Tuning a minibinder against EthD

The target was EthD, an ethyl tert-butyl ether degradation protein from Rhizobiaceae. The site was a patch formed mainly by two helical stretches and their neighboring loops, mixing charged and nonpolar side chains.

Target sequence: MSTQALLIVHTDVPNEADRASFDQWYDRHLPEALHVFGALRAWRTWSRTDPSKHTAFYEFSSLEEANAAIQSPGNEFDAKWGGRATRTRDIVEVAQRLPD

Starting minibinder, 93 residues: NLGLSAEEVRQIIFKAADVMFSLVRYYVANGDDEDIKKKALAIIDEISKIVNDIIDRASGLDKDDYEHLKKIFKAIESKALYLLDGSLLVAFN

This is the structural model for those sequences.
């Protein structure tokens, strides 16, 4: 299955003291999210130019699958990290892939 | 009673998810064939019964693990059903 869309989840974790526990929580969260979303692949990053920035990427075979992934409310994230981390989501469609 | 840990049940749920989403993709790949949809829904229903029975009978789960695993499995099932038959999404908030 080729990737046609991504869900990109940006999180800002402004307090350095929260980042290690956020990282540990995401270690468990990423595989759950992969399977709950029905994604093809997932990975996550910490920015080296702004250490507060964490990004998770989920690949999908269609835009419809990506849109379905965000139908569930983010209750677990909001309950755990509300006030300590700010999350935004973007659904993007693959316009080009190289090498083709 | 099943002597399964929370992690073992979690991995069973992940494998069920793989099967359910594979059925969704097979349905889509075959031109949204109604016979394939009916069969996929029946298989998902049977898998859901088995997985929920496993969660309910796993003796290694405390209350928090039980509630969490039921929640993530319900989310998986709801998403697979939505992708096969959009009318079912309205029933799950």
């Amino acid at each position: 299955m080729s990737t046609q869309a991504l869900l990109i989840v940006h999180t800002d974790v402004p307090n350095e003291a929260d980042r290690a526990s956020f990282d540990q929580w995401y270690d468990r969260h990423l595989p759950e999210a992969l399977h709950v979303f029905g994604a093809l692949r997932a990975w996550r990053t910490w920015s080296r130019t702004d250490p507060s920035k964490h990004t998770a990427f989920y690949e999908f075979s269609s835009l419809e699958e990506a849109n379905a992934a965000i139908q569930s409310p983010g209750n677990e994230f909001d309950a755990k990290w509300g006030g300590r981390a700010t999350r935004t989501r973007d659904i993007v469609e693959v316009a080009q892939r190289l090498p083709d | 009673n099943l002597g399964l840990s929370a992690e073992e049940v979690r991995q069973i749920i992940f494998k069920a998810a793989d099967v359910m989403f594979s059925l969704v993709r097979y349905y889509v790949a075959n031109g949204d064939d109604e016979d394939i949809k009916k069969k996929a829904l029946a298989i998902i229903d049977e898998i859901s019964k088995i997985v929920n029975d496993i969660i309910d009978r796993a003796s290694g789960l405390d209350k928090d693990d039980y509630e969490h695993l039921k929640k993530i499995f319900k989310a998986i099932e709801s998403k697979a059903l939505y992708l096969l038959d959009g009318s079912l999404l309205v029933a799950f908030n």

All structures and outcomes here were predicted by a model, and none has been tested experimentally.

The binder started with its first and third helices against the site. From the first, R10 paired with target E32, F14 and A17 lay against target H35, and R25 paired with target E65. From the third, I76 rested on target H35 and V36, while K79, Y82 and L83 gathered around target A68. Each trial mutated the current lead, the best design up to that point.

Trial 1 changed A to Q at position 17 and K to F at position 79, which was expected to lower affinity sharply. Binder A17 had touched target H35, and K79 had lain across target F37, A68 and A69. The mutant could not be placed reliably on the target, so its contacts offered no explanation, and neither mutation could be blamed alone. The starting design remained the lead.

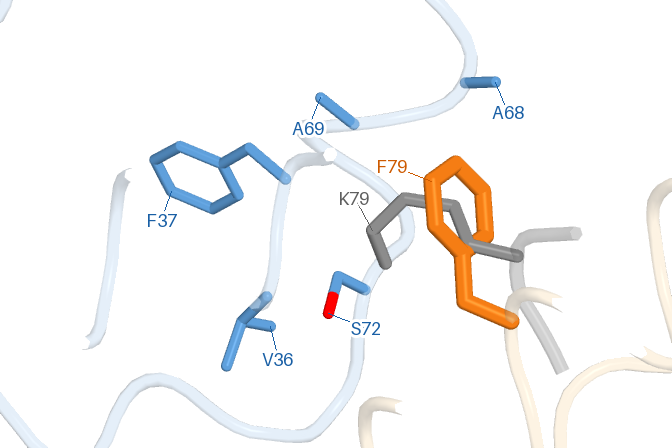
K to F at position 79, with the old side chain in gray, the new one in orange, and target V36, F37, A68, A69 and S72 in blue. Each close-up shows one of several predicted models, with close polar atoms joined by dashes; the text counts only contacts that most of the models share.

Trial 2 changed D to K at position 32, and the predicted effect on binding was positive. Neither side chain at this binder loop position held a consistent target contact, although binder R25 now reached target L40 and binder I72 reached target V36. Replacing a negative charge with a positive one may have suited the site's many glutamates. This variant became the current lead.

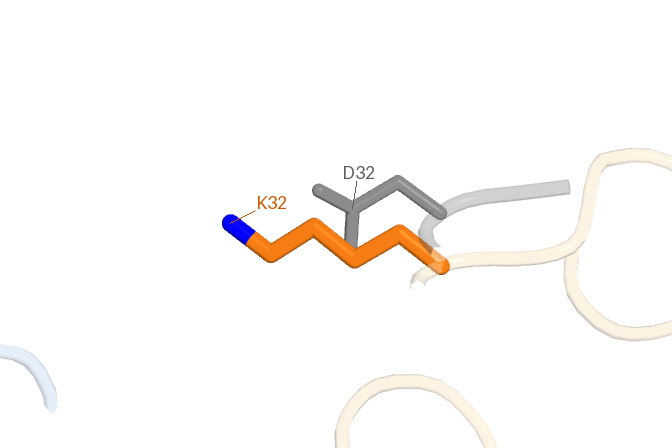
D to K at binder position 32, with no target residue near enough to draw.

Trial 3, K to N at position 79, was computed to rank above the current lead. In that lead, the lysine on the third helix touched target V36, F37 and A69 and hydrogen bonded to target S72. Asparagine instead bonded to the backbone of target V36, and binder F21 and A75 settled against that valine too, while binder E7 lost its salt bridge to target R28. The shorter amide plausibly allowed a closer fit around the valine. The mutation was carried forward.

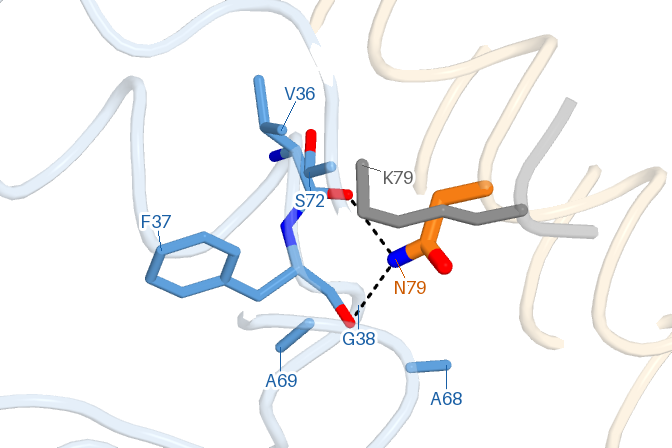
K to N at position 79, beside target V36, F37, G38, A68, A69 and S72.

In trial 4, with F to H at position 21, modelled binding was essentially unaffected. The phenylalanine on the first helix had spanned target V36, F37 and G38, whereas the smaller, more polar histidine reached only G38. Binder N79 traded its backbone hydrogen bond for packing against target V36 and F37, perhaps making up some of the lost coverage. The lead was unchanged.

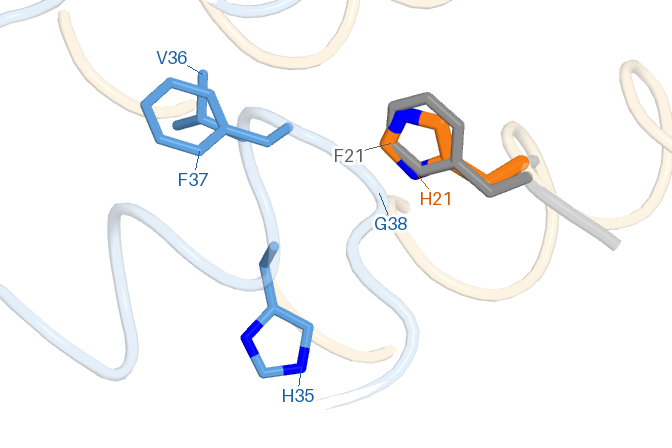
F to H at position 21, beside target H35, V36, F37 and G38.

Trial 5 combined F to Q at position 14 with K to H at position 71, and was expected to reduce affinity greatly. Binder F14 had covered target P31, E32 and H35, but glutamine kept only H35, and nearby binder R10 lost its hydrogen bond to the backbone of target R28. Binder K71 had merely grazed target E76, and histidine found no lasting partner. Losing the aromatic ring seemed the likelier cause, though the mutations were not tested separately. Both were dropped.

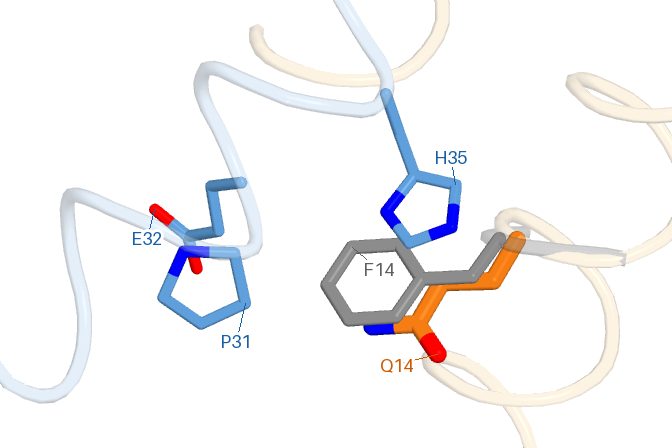
F to Q at position 14, beside target P31, E32 and H35.

Trial 6 changed K to R at position 39, with a neutral predicted effect. This position on the binder's second helix made no regular target contact with either side chain, and the swap preserved its positive charge. The lead kept its lysine.

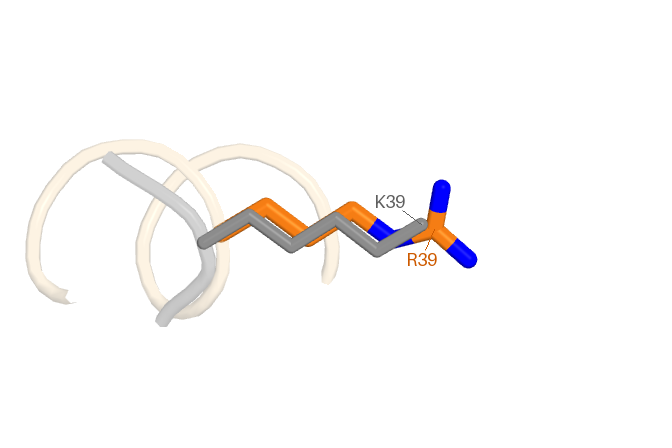
K to R at position 39, with no target residue within drawing range.

Trial 7, R to E at position 10 together with N to S at position 79, fell below the current lead in the predictions. Binder R10 had formed a salt bridge with target E32 and a hydrogen bond to the backbone of target R28. Glutamate lost both and set a negative charge beside E32, while serine preserved the bond from position 79 to the backbone of target V36. Charge repulsion was a reasonable suspect, but the serine could also have contributed. Neither was kept.

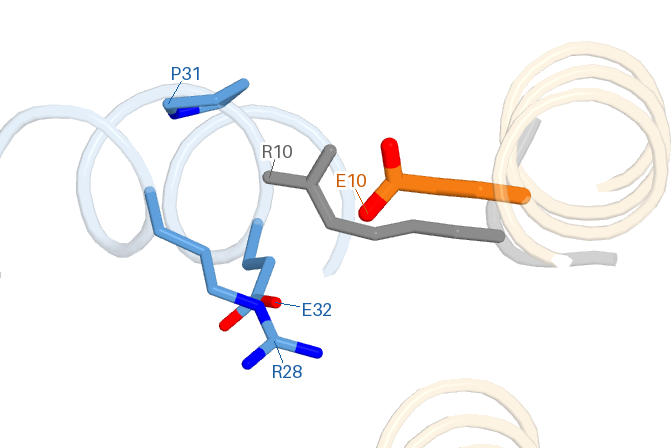
R to E at position 10, beside target R28, P31 and E32.

In trial 8, under R to T at position 10, predicted binding stayed about the same. Threonine gave up the arginine's contacts with target R28 and E32, while binder I72 picked up target V36. The salt bridge therefore looked dispensable, possibly because arginine also paid for sitting near the positive charge of target R28. Its loss alone seemed unlikely to explain the previous trial. The lead retained R10.

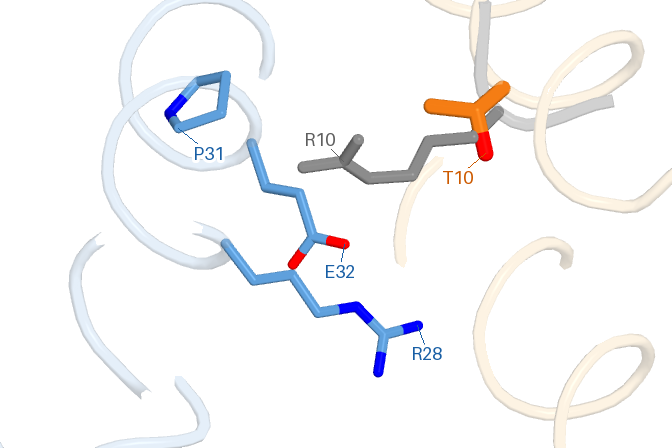
R to T at position 10, beside target R28, P31 and E32.

Trial 9 changed V to L at position 28 and I to L at position 72, and was expected to raise affinity. On the binder's first helix, V28 had made no stable target contact, but the longer leucine reached target E65. On the third, L72 lay against target E32 as isoleucine had. Binder D18 also gained a hydrogen bond to target H35, and R25 regained target L40. The added packing and hydrogen bond may explain the gain, though the credit belonged to the pair. Both entered the lead.

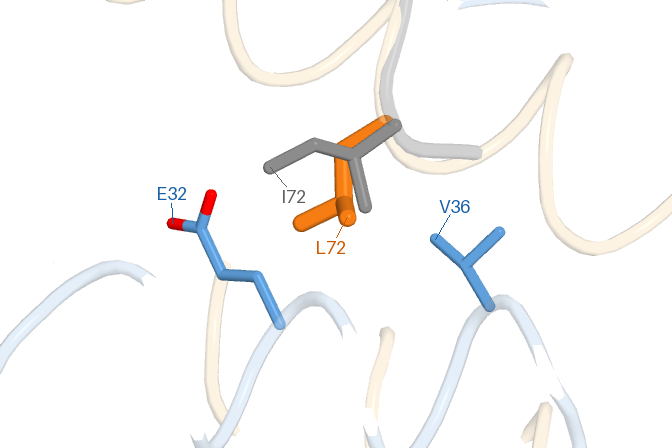
I to L at position 72, beside target E32 and V36.

Trial 10 changed S to I at position 78, and the computed effect on binding was neutral. Serine, on the third helix, had no persistent target partner, whereas isoleucine touched target P73. This extra nonpolar contact at the rim apparently added little, and it was not adopted.

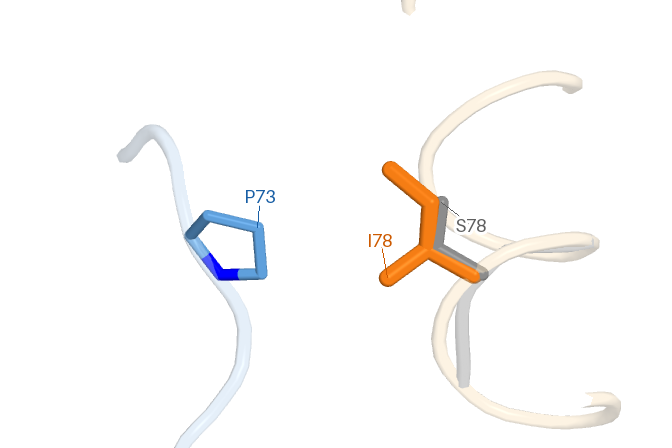
S to I at position 78, beside target P73.

Trial 11, S to F at position 78, was predicted to be level with the current lead. The ring reached both S72 and P73 of the target, which serine had not. With two hydrophobic replacements bringing no clear benefit, this edge seemed to offer little reward for coverage. Serine stayed.

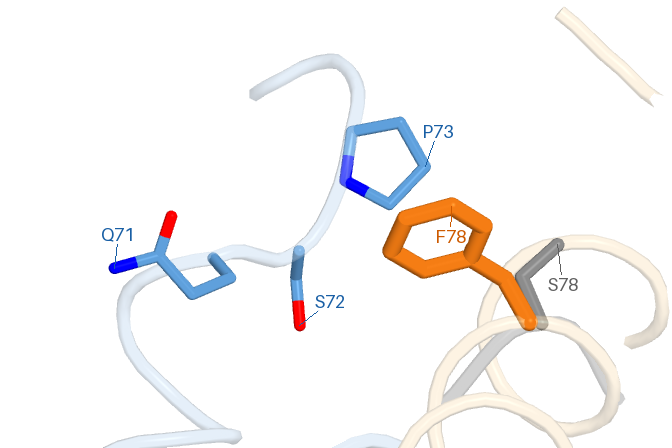
S to F at position 78, beside target Q71, S72 and P73.

In trial 12, with E to P at position 7, modelled binding hardly moved. Binder E7 by now only brushed target R28, and proline lost that contact while binder H68 gained a hydrogen bond to the same arginine. Proline often disrupts helices, but was probably tolerated here because it sat near the start of one. The lead did not change.

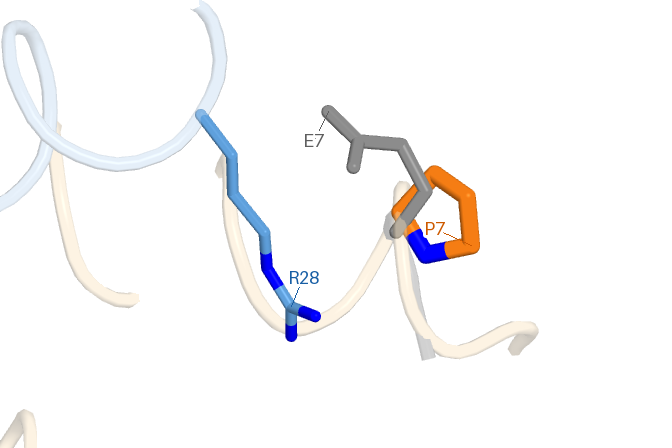
E to P at position 7, beside target R28.

Trial 13, A to Q at position 17 on its own, was expected to lower affinity. Glutamine kept alanine's contact with target H35 and added a hydrogen bond to its backbone. However, binder D18 lost its own bond to H35, and binder F21 came away from target V36 and F37. The larger side chain seemed to crowd a snug spot at its neighbors' expense, so alanine was retained.

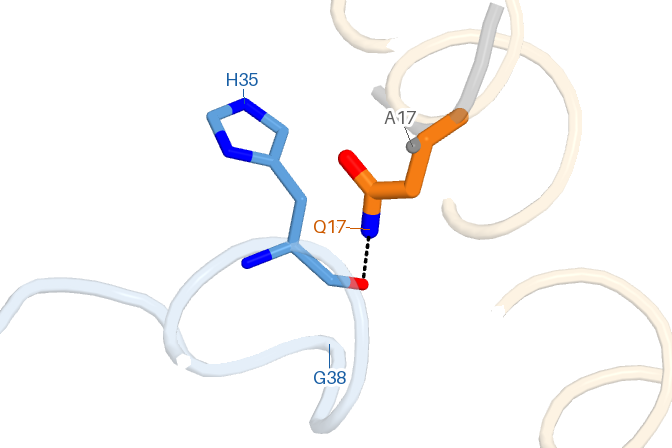
A to Q at position 17, beside target H35 and G38.

Trial 14 changed L to Y at position 72, and the predicted effect was negative. Tyrosine still lay against target E32, bonded to its backbone and reached target V36, but binder H68 lost its packing against E32. The bulky ring may have displaced that neighbor, although the contacts did not fully explain the decline. Leucine remained in the lead.

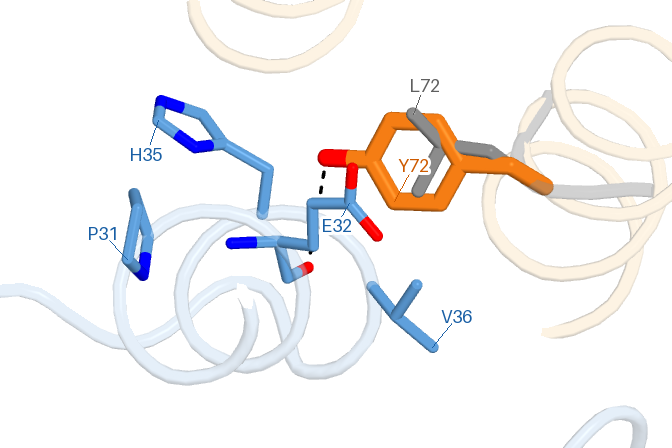
L to Y at position 72, beside target P31, E32, H35 and V36.

Trial 15 paired A to D at position 17 with I to H at position 76, and was computed to rank far below the current lead. Aspartate still touched target H35. Histidine kept isoleucine's contact with target V36 but exchanged packing against H35 for a bond to its backbone. Burying charged or polar groups means stripping water from them, a likely cost in this closely packed patch. Each mutation's share was unknown, and neither was kept.

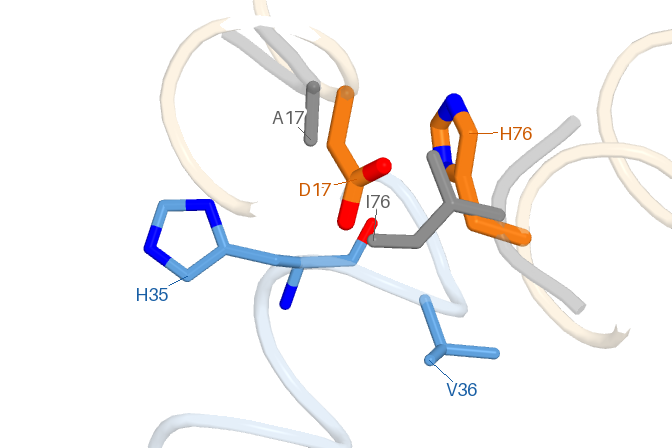
I to H at position 76 and A to D at position 17, beside target H35 and V36.

In trial 16, under F to S at position 21, predicted binding was largely unaffected. Where phenylalanine had covered target V36, F37 and G38, serine only skimmed G38. Binder N79 gained packing against V36 and F37, as it had with histidine at position 21, again suggesting that it could compensate for the missing phenylalanine. The lead stood.

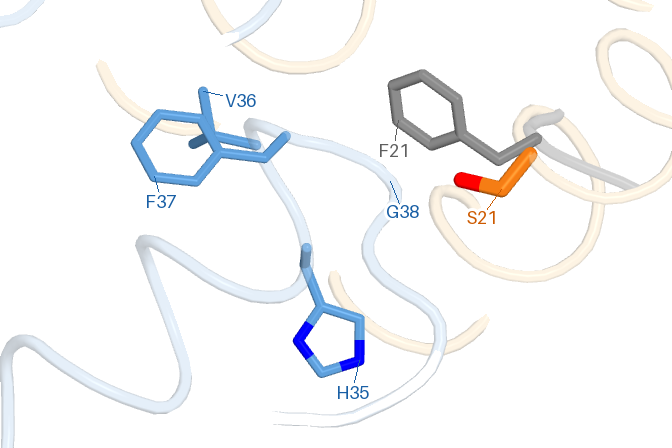
F to S at position 21, beside target H35, V36, F37 and G38.

The best design overall was the one from trial 9, carrying V to L at position 28, D to K at position 32, I to L at position 72 and K to N at position 79. It ranked far above the start, with a confidently predicted interface. In its final model, binder K32 formed a salt bridge with target E64, and binder N79 bonded to the backbones of target V36 and F37.

Final sequence: NLGLSAEEVRQIIFKAADVMFSLVRYYLANGKDEDIKKKALAIIDEISKIVNDIIDRASGLDKDDYEHLKKLFKAIESNALYLLDGSLLVAFN

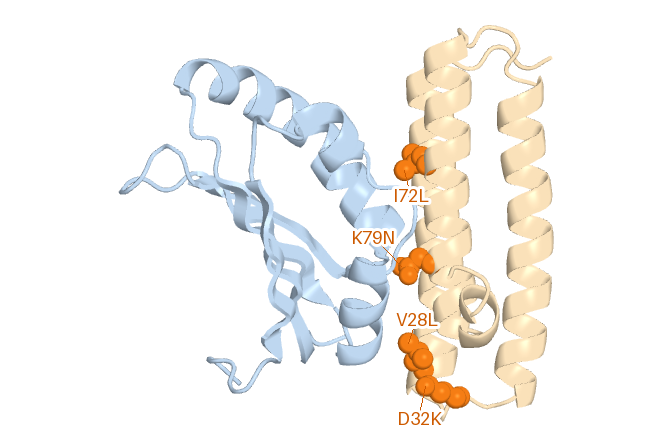
The whole final complex, with the target in pale blue, the binder in pale orange and the side chains that differ from the start as orange spheres.

For this target, the predictions favored close nonpolar packing around target H35 and V36: an aromatic ring at binder position 14, a small alanine at 17 and aliphatic side chains at 72 and 76, though the evidence for 14 and 76 came from paired mutations. They also favored asparagine at binder position 79 to bond with the target backbone, lysine over aspartate at 32 near the target's glutamates, and leucines at 28 and 72 taken together. Binder positions 7, 10, 21, 39 and 78 tolerated the single mutations tried. The changes to avoid were extra bulk at 17 or 72, even when it added a hydrogen bond, and, less certainly, polar replacements at 14 or 76 and negative charge at 10 or 17.